# Minibinder design review: a DUF6362 domain-containing protein

The target was the DUF6362 domain-containing protein from Lentibacter algarum.

Target sequence: MGDEWTRATVADRLDLAADVMRSMPPVRPQGYVSAWPEYVSTFADQVGQEPRMKKPLPSPRMITQADEAMLWLRWVDKDIGEILWARANRKAWKGICWAHGVSRATASRRHEYGLAVVVWRLNGRTVPRKRSMDYVIQRTA

Starting minibinder: PEDEELAELFEEFDERMPGLEITLIHYYFFYLIYQELEENPDISEEEARRIAEEELEHEIDEEIFRAMYEIIRDYFRRR

Predicted structure:
Amino acid sequence: MGDEWTRATVADRLDLAADVMRSMPPVRPQGYVSAWPEYVSTFADQVGQEPRMKKPLPSPRMITQADEAMLWLRWVDKDIGEILWARANRKAWKGICWAHGVSRATASRRHEYGLAVVVWRLNGRTVPRKRSMDYVIQRTA
Amino acid sequence: PEDEELAELFEEFDERMPGLEITLIHYYFFYLIYQELEENPDISEEEARRIAEEELEHEIDEEIFRAMYEIIRDYFRRR
């Protein structure tokens, strides 16, 4: 049995996915039907508007892991997934709070909840519909 | 620039494969095939696929690869 997923390792993989998206070749994924949620493409478009220095290709393993991590975002509600992706792209909490109309405490809790939902799903568990965010968070590391 | 041409070719690929959900692997295969055909326009589909799969350490569906290869090959034949 391998190591279980934690909120931290999920966050690390989302960070990796954001880095891989920033390293993509000059083809932008606008207007395409992608396997991942639409807001992922929106952040890539914003990053890709500036001239890019040529970068080495990510390793094949990084590409596969990034694809997998971005698919995890389909498991969470859109608002929560947007927070996860914004943080993976190192967006400041101030901007996130403004965009979502919430306090820092609320945004932070939603971020932790989103990571926890992914952890539950990766460990083969079903997220209970009638339990609080705290219940879900507290049962992950 | 080359970036806009590649993007237009990729849109053509997307249209040719309706219902295919695009992943990062698809983008990197397309990019590598473009580079291979740019350097060796006479490379066969089978050899281009072998090189790309070896480089990415990932297998790709033959029908998907063929669509990418034909679009890019035809583009370079027009130039």

All structures, and all verdicts on whether binding rose, fell or held, were computed rather than measured.

## 1. Alanine 7 to valine

Ala7, in the binder's first helix, grazed the target's Val27. The mutant's predicted affinity decreased. It could not be placed confidently on the target, so no contacts were available to explain the drop.

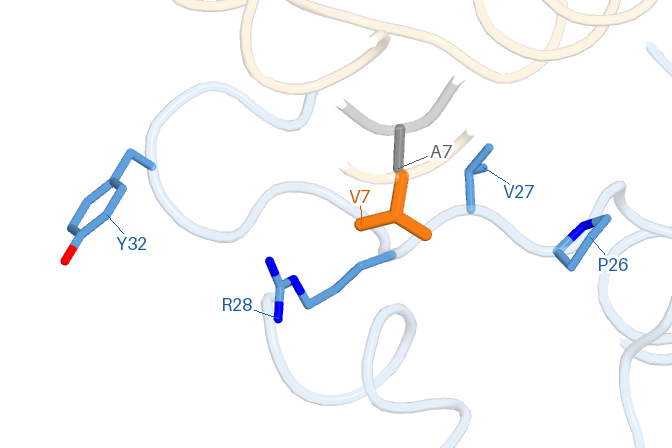
Alanine 7 to valine near target Val27 and Arg28, with the old side chain gray, the new one orange and target residues blue. In every panel, a dashed line is a polar contact in that particular model; some don't hold up in repeat predictions, and the text doesn't count them.

## 2. Leucine 24 to arginine

Leu24, in the binder's second helix, lay against target Met21, Met24, Trp36, Ala66, Asp67 and Met70, and its backbone hydrogen-bonded to Asp67. The prediction was much weaker binding. No reliable pose emerged. This largely hydrophobic pocket probably could not accommodate a charge, even with Asp67 nearby.

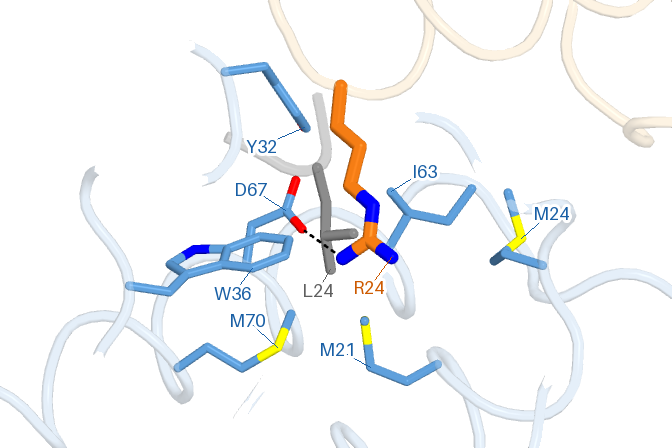
Leucine 24 to arginine among target Met21, Trp36, Asp67 and Met70.

## 3. Glutamate 11 to tryptophan and tyrosine 28 to leucine

Binder Glu11 had no steady target contact, while Tyr28 rested on target Pro25, Leu57, Pro58 and Ile63. In silico, the pair looked like a large downgrade. The binding mode was uncertain. Leucine may have underfilled the ring's site, but the two substitutions were not separated.

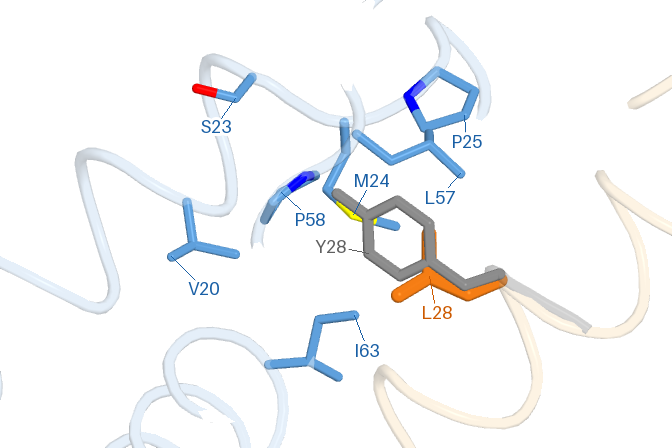
Tyrosine 28 to leucine beside target Pro25, Leu57, Pro58 and Ile63.

## 4. Glutamate 57 to leucine

Glu57, in a binder loop, leaned on target Pro60. The mutant's predicted affinity fell sharply. No dependable complex was obtained, leaving it unclear why a hydrophobic residue fared badly next to a proline.

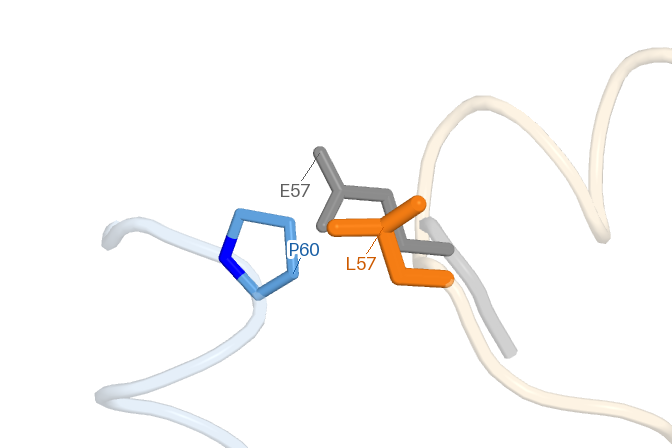
Glutamate 57 to leucine beside target Pro60.

## 5. Glutamate 21 to aspartate and leucine 56 to glutamine

Binder loop residue Glu21 touched target Ala35 and formed a salt bridge with target Arg74. Leu56, in the binder's third helix, brushed target Pro60 and Ile63. The predicted call was greatly reduced binding. With no trustworthy pose, neither substitution could be singled out.

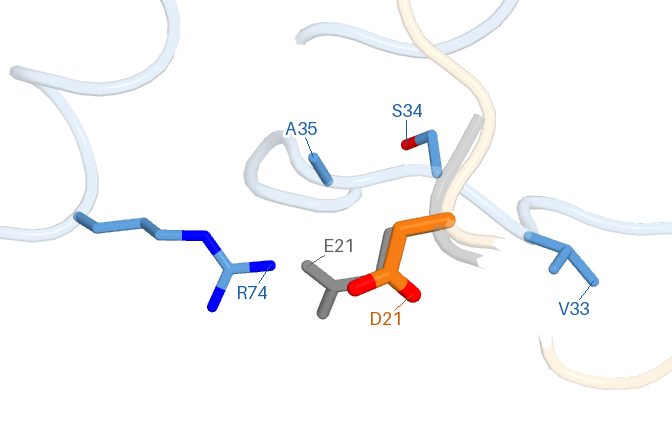
Glutamate 21 to aspartate near target Ala35 and Arg74.

## 6. Glutamate 57 to asparagine

Binder Glu57 had target Pro60 as its only partner. Checked in silico, asparagine was a major step down. Again the pose was unresolved. Both replacements, one hydrophobic and one polar, were shorter and uncharged, suggesting that glutamate's reach or charge mattered.

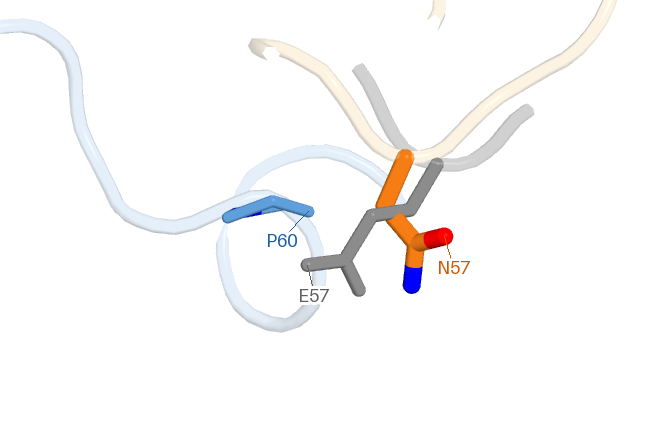
Asparagine replacing glutamate 57 near target Pro60.

## 7. Tyrosine 27 to isoleucine

Tyr27, in the binder's second helix, contacted target Met24, Val27, Pro29, Tyr32 and Trp36. Predicted affinity increased greatly, and this mutant became the best design so far. Ile27 packed against just Pro25 and Val27 of the target. The ring may have crowded the target's long loop, which a compact hydrophobic side chain allowed to settle.

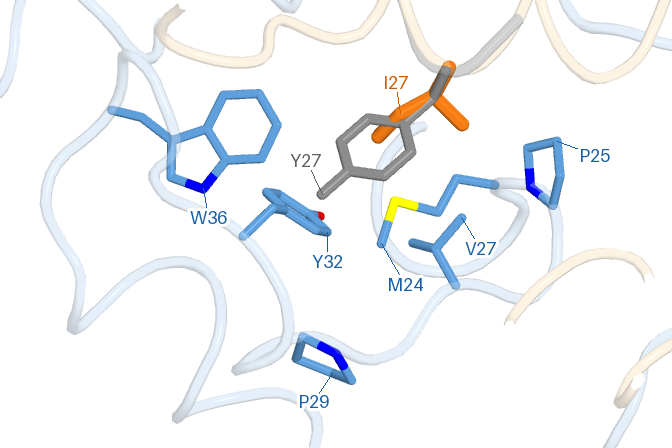
Tyrosine 27 to isoleucine among target Met24, Pro25, Val27, Tyr32 and Trp36.

## 8. Glutamate 21 to tyrosine

In the Ile27 design, binder Glu21 still met target Ala35 and Arg74. Tyrosine was predicted to reduce binding. It spread over target Val33, Ser34 and Ala35 without the salt bridge, while contact with target Met24 passed from binder Tyr28 to Ile27. The bulky ring may have nudged the interface out of position.

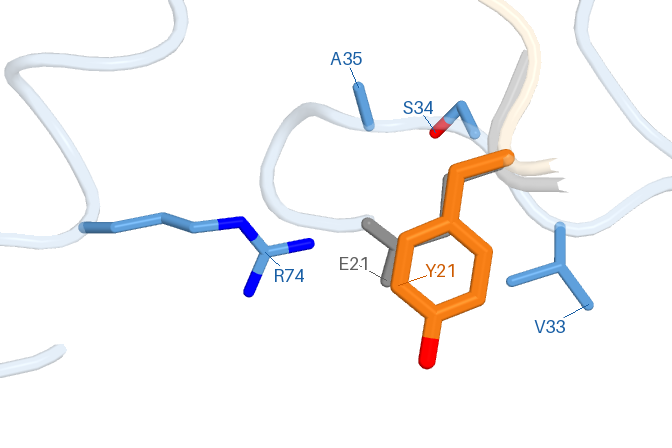
Glutamate 21 to tyrosine near target Val33, Ser34, Ala35 and Arg74.

## 9. Glutamate 21 to aspartate

This substitution, now made alone, shortened the binder side chain that touched target Ala35 and Arg74. In silico it looked like a wash. Asp21 kept Ala35 but lost the salt bridge, which therefore seemed dispensable. This cast suspicion on glutamine 56 in mutant 5, although the background had since changed.

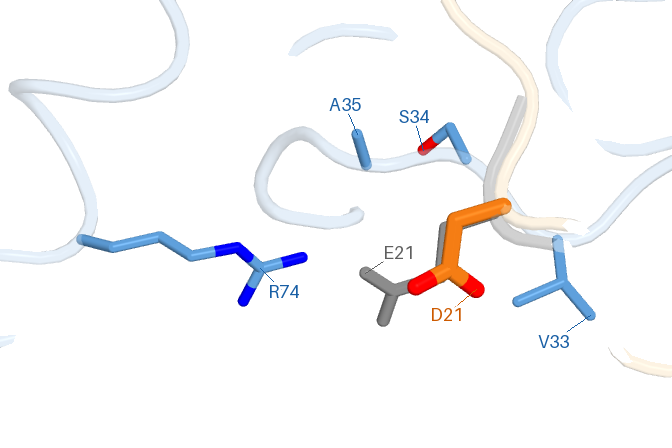
Aspartate replacing glutamate 21 near target Ala35 and Arg74.

## 10. Glutamate 21 to glutamine

Glutamine removed the charge from the binder's contact with target Ala35 and Arg74. Predicted affinity was maintained, and Glu21 stayed. Gln21 touched only Ala35, implying that tyrosine's problem had been bulk more than lost charge.

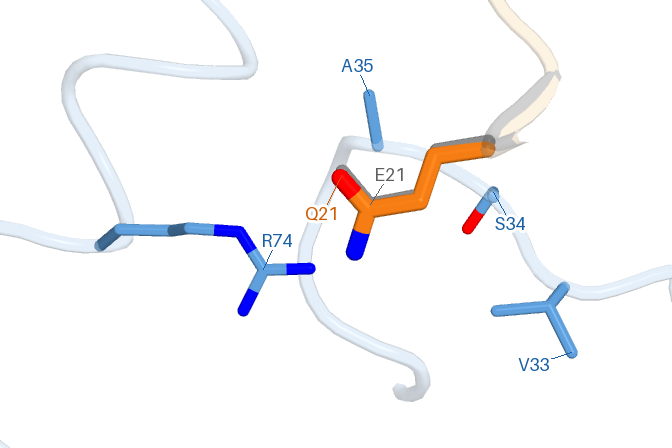
Glutamate 21 to glutamine near target Ala35 and Arg74.

## 11. Threonine 23 to glycine

Thr23, just before the binder's second helix, lightly touched target Ala35, Trp36 and Asp67. The predicted call was a steep loss of binding. Gly23 still grazed Trp36 and Asp67; binder Ile25 lost target Ile63, and binder Ile27 gained target Met24. Glycine probably loosened the turn, lacking a hydroxyl that could cap the helix.

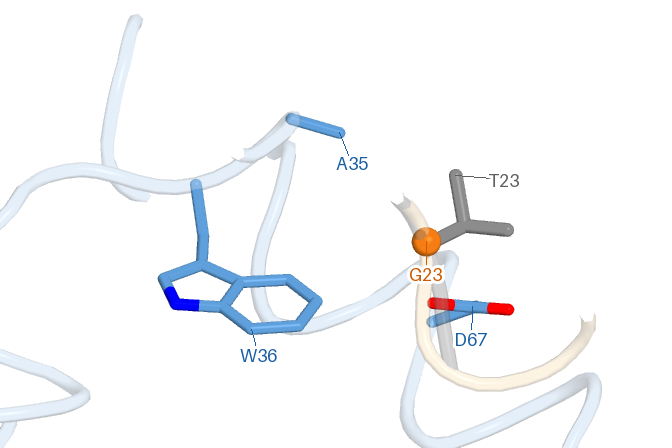
Threonine 23 to glycine beside target Ala35, Trp36 and Asp67.

## 12. Tyrosine 28 to phenylalanine

Binder Tyr28 sat against target Met24, Pro25, Leu57, Pro58 and Ile63. The computed comparison showed little difference, and tyrosine was retained. Phe28 kept those contacts and added target Val20, while binder Tyr31 reached target Met53. The ring apparently did the work without needing its hydroxyl.

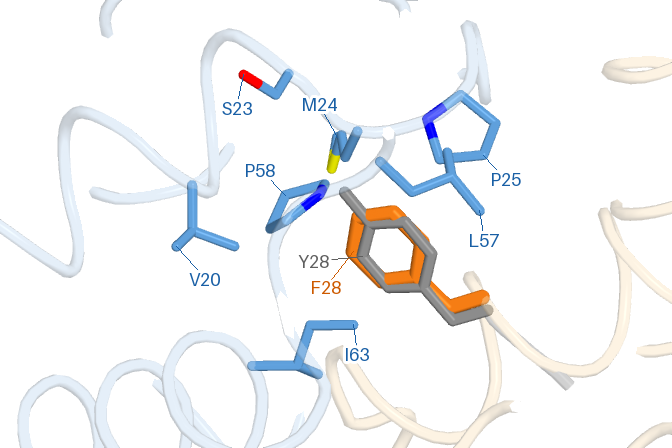
Tyrosine 28 to phenylalanine among target Val20, Met24, Pro25, Leu57 and Ile63.

## 13. Alanine 7 to leucine and isoleucine 22 to phenylalanine

Binder Ala7 now touched target Arg28. Binder Ile22 packed against target Tyr32 and made backbone-to-backbone hydrogen bonds with Val33 and Ala35. The mutant's predicted affinity dropped substantially.

Leu7 kept Arg28. Phe22 kept the hydrogen bonds but traded Tyr32 for Val33, Ser34 and Trp36. Binder Asp14 also lost Tyr32, and Ile27 gained target Met24. Disrupted packing around Tyr32 was a plausible cause, though either substitution could have been responsible.

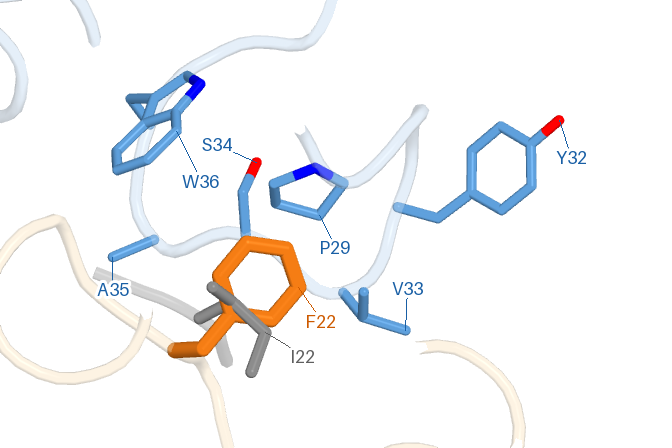
Isoleucine 22 to phenylalanine near target Tyr32, Val33, Ser34 and Trp36.

## 14. Aspartate 3 to serine and isoleucine 25 to methionine

Binder Asp3 rested on target Pro26. Binder Ile25 touched target Ile63 and hydrogen-bonded through its backbone to Asp67. The pair was predicted to enhance binding, and both were carried into the best design so far. Ser3 and Met25 kept the same partners, so the contacts did not explain the gain, and neither could take sole credit.

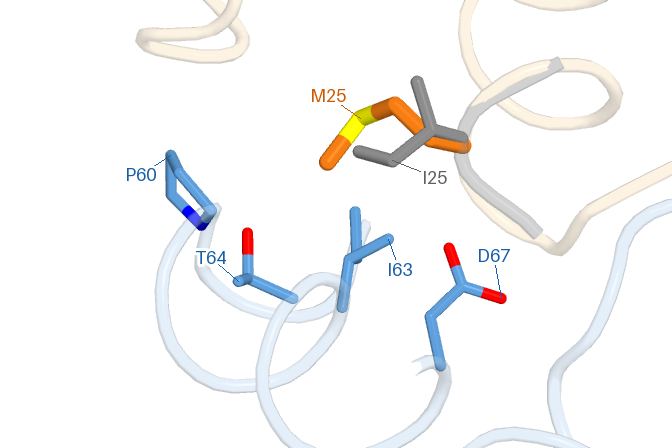
Isoleucine 25 to methionine near target Ile63 and Asp67.

## 15. Glutamate 54 to asparagine

Glu54, in the binder's third helix, made no lasting contact with the target. In silico the substitution looked neutral, and it was not kept. Asn54 also stayed clear of the target, which probably explained the indifference.

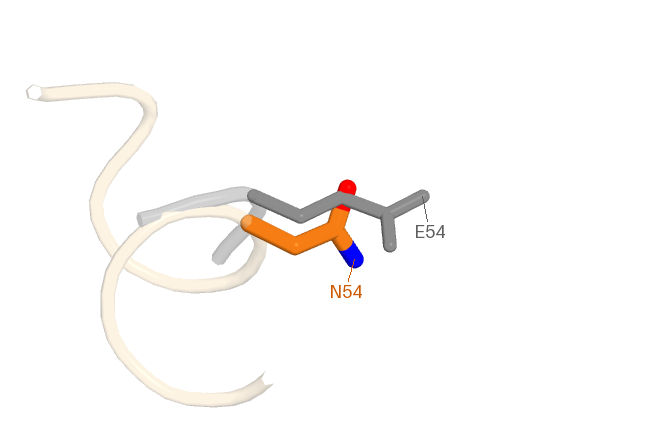
Glutamate 54 to asparagine, with no target residue close enough to draw.

## 16. Leucine 6 to phenylalanine

Leu6, in the binder's first helix, by now only skimmed target Pro25 and Pro26. Predicted affinity increased, making this mutant the best design so far. Phe6 packed against both prolines, Val27 and Met53. Binder Glu11 also gained target Gly31, and binder Ile22 gained target Val33. The ring likely covered a hydrophobic patch that leucine had left underfilled.

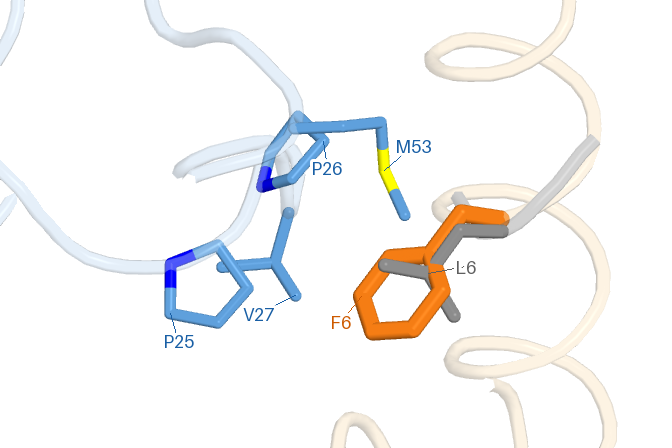
Leucine 6 to phenylalanine among target Pro25, Pro26, Val27 and Met53.

## 17. Threonine 23 to serine

Binder Thr23 remained in faint contact with target Ala35, Trp36 and Asp67. The predicted call was essentially unchanged binding, so threonine stayed. Ser23 grazed Trp36 and Asp67, just as glycine had. Their different outcomes suggested that the hydroxyl or backbone restraint mattered more than direct contact.

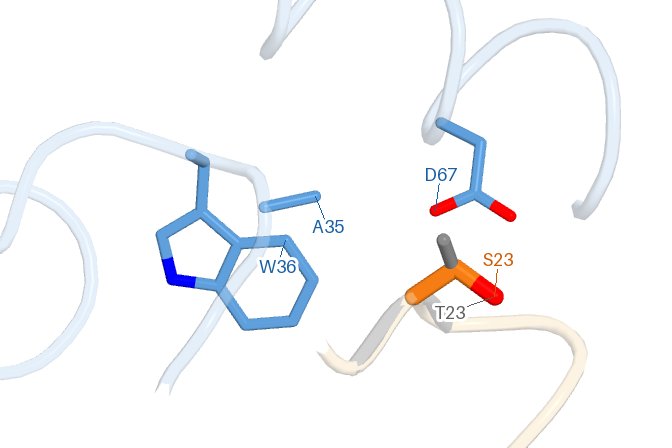
Threonine 23 to serine beside target Ala35, Trp36 and Asp67.

## 18. Glutamate 21 to asparagine

Binder Glu21 now touched only target Ala35, its salt bridge having lapsed. The in silico check showed neither gain nor loss, and glutamate remained. Asn21 kept Ala35, consistent with a site that accepted modest polar side chains.

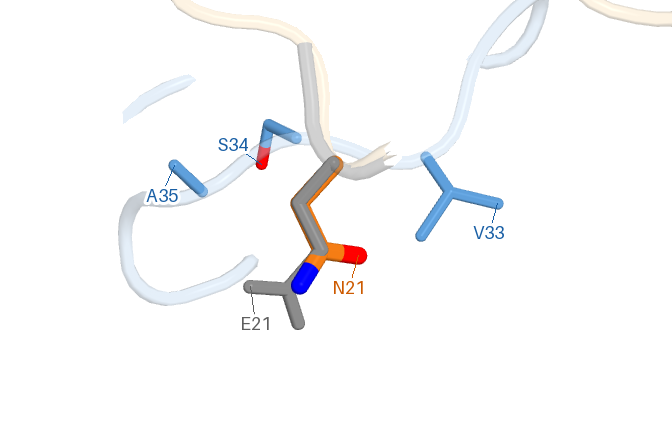
Glutamate 21 to asparagine near target Val33, Ser34 and Ala35.

## 19. Aspartate 14 to valine

Asp14, in the binder's first helix, lay against target Tyr32. Predicted affinity held level, and the substitution was not adopted. Val14 kept Tyr32, while binder Ile22 lost target Val33. Extra hydrophobicity apparently offered no net benefit here.

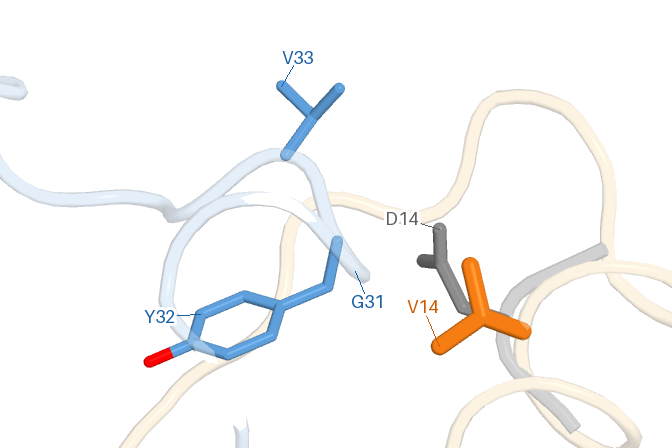
Aspartate 14 to valine near target Gly31, Tyr32 and Val33.

## The resulting design and the target's preferences

The best design overall was mutant 16, carrying Ser3, Phe6, Met25 and Ile27. Its interface was confidently modelled, and its predicted binding was far better than that of the starting design.

Final sequence: PESEEFAELFEEFDERMPGLEITLMHIYFFYLIYQELEENPDISEEEARRIAEEELEHEIDEEIFRAMYEIIRDYFRRR

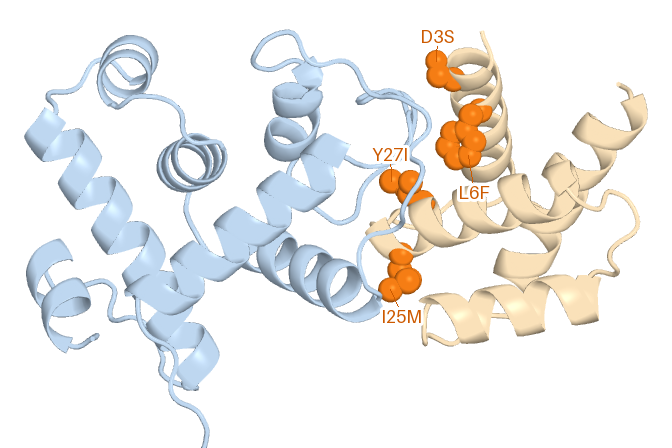
The final complex, with the target pale blue, the binder pale orange and side chains that differ from the start as orange spheres.

The predictions favored a hydrophobic second helix in the binder. Leu24 occupied the pocket formed by target Met21, Trp36, Ala66 and Met70, and the backbone at positions 24 and 25 hydrogen-bonded to target Asp67. Position 27 did best with compact isoleucine against target Pro25, Val27 and Tyr32. Position 28 accepted tyrosine or phenylalanine against the patch around target Leu57 and Ile63. Met25 was favored together with Ser3.

In the binder's first helix, the models preferred phenylalanine at position 6, over the target's Pro25 to Val27 stretch and Met53. In the following loop, they favored keeping Ile22, with its Tyr32 contact and backbone pairing to the target, and threonine or serine at 23. Position 21 tolerated modest polar residues without needing a salt bridge, and the substitutions tried at 14 and 54 made little difference.

The predictions argued against arginine at binder position 24, glycine at 23 and tyrosine at 21 or 27. More tentatively, they disfavored enlarging Ala7 or replacing Glu57. Throughout, a side chain that suited its site tended to fare better than one that simply touched more of the target.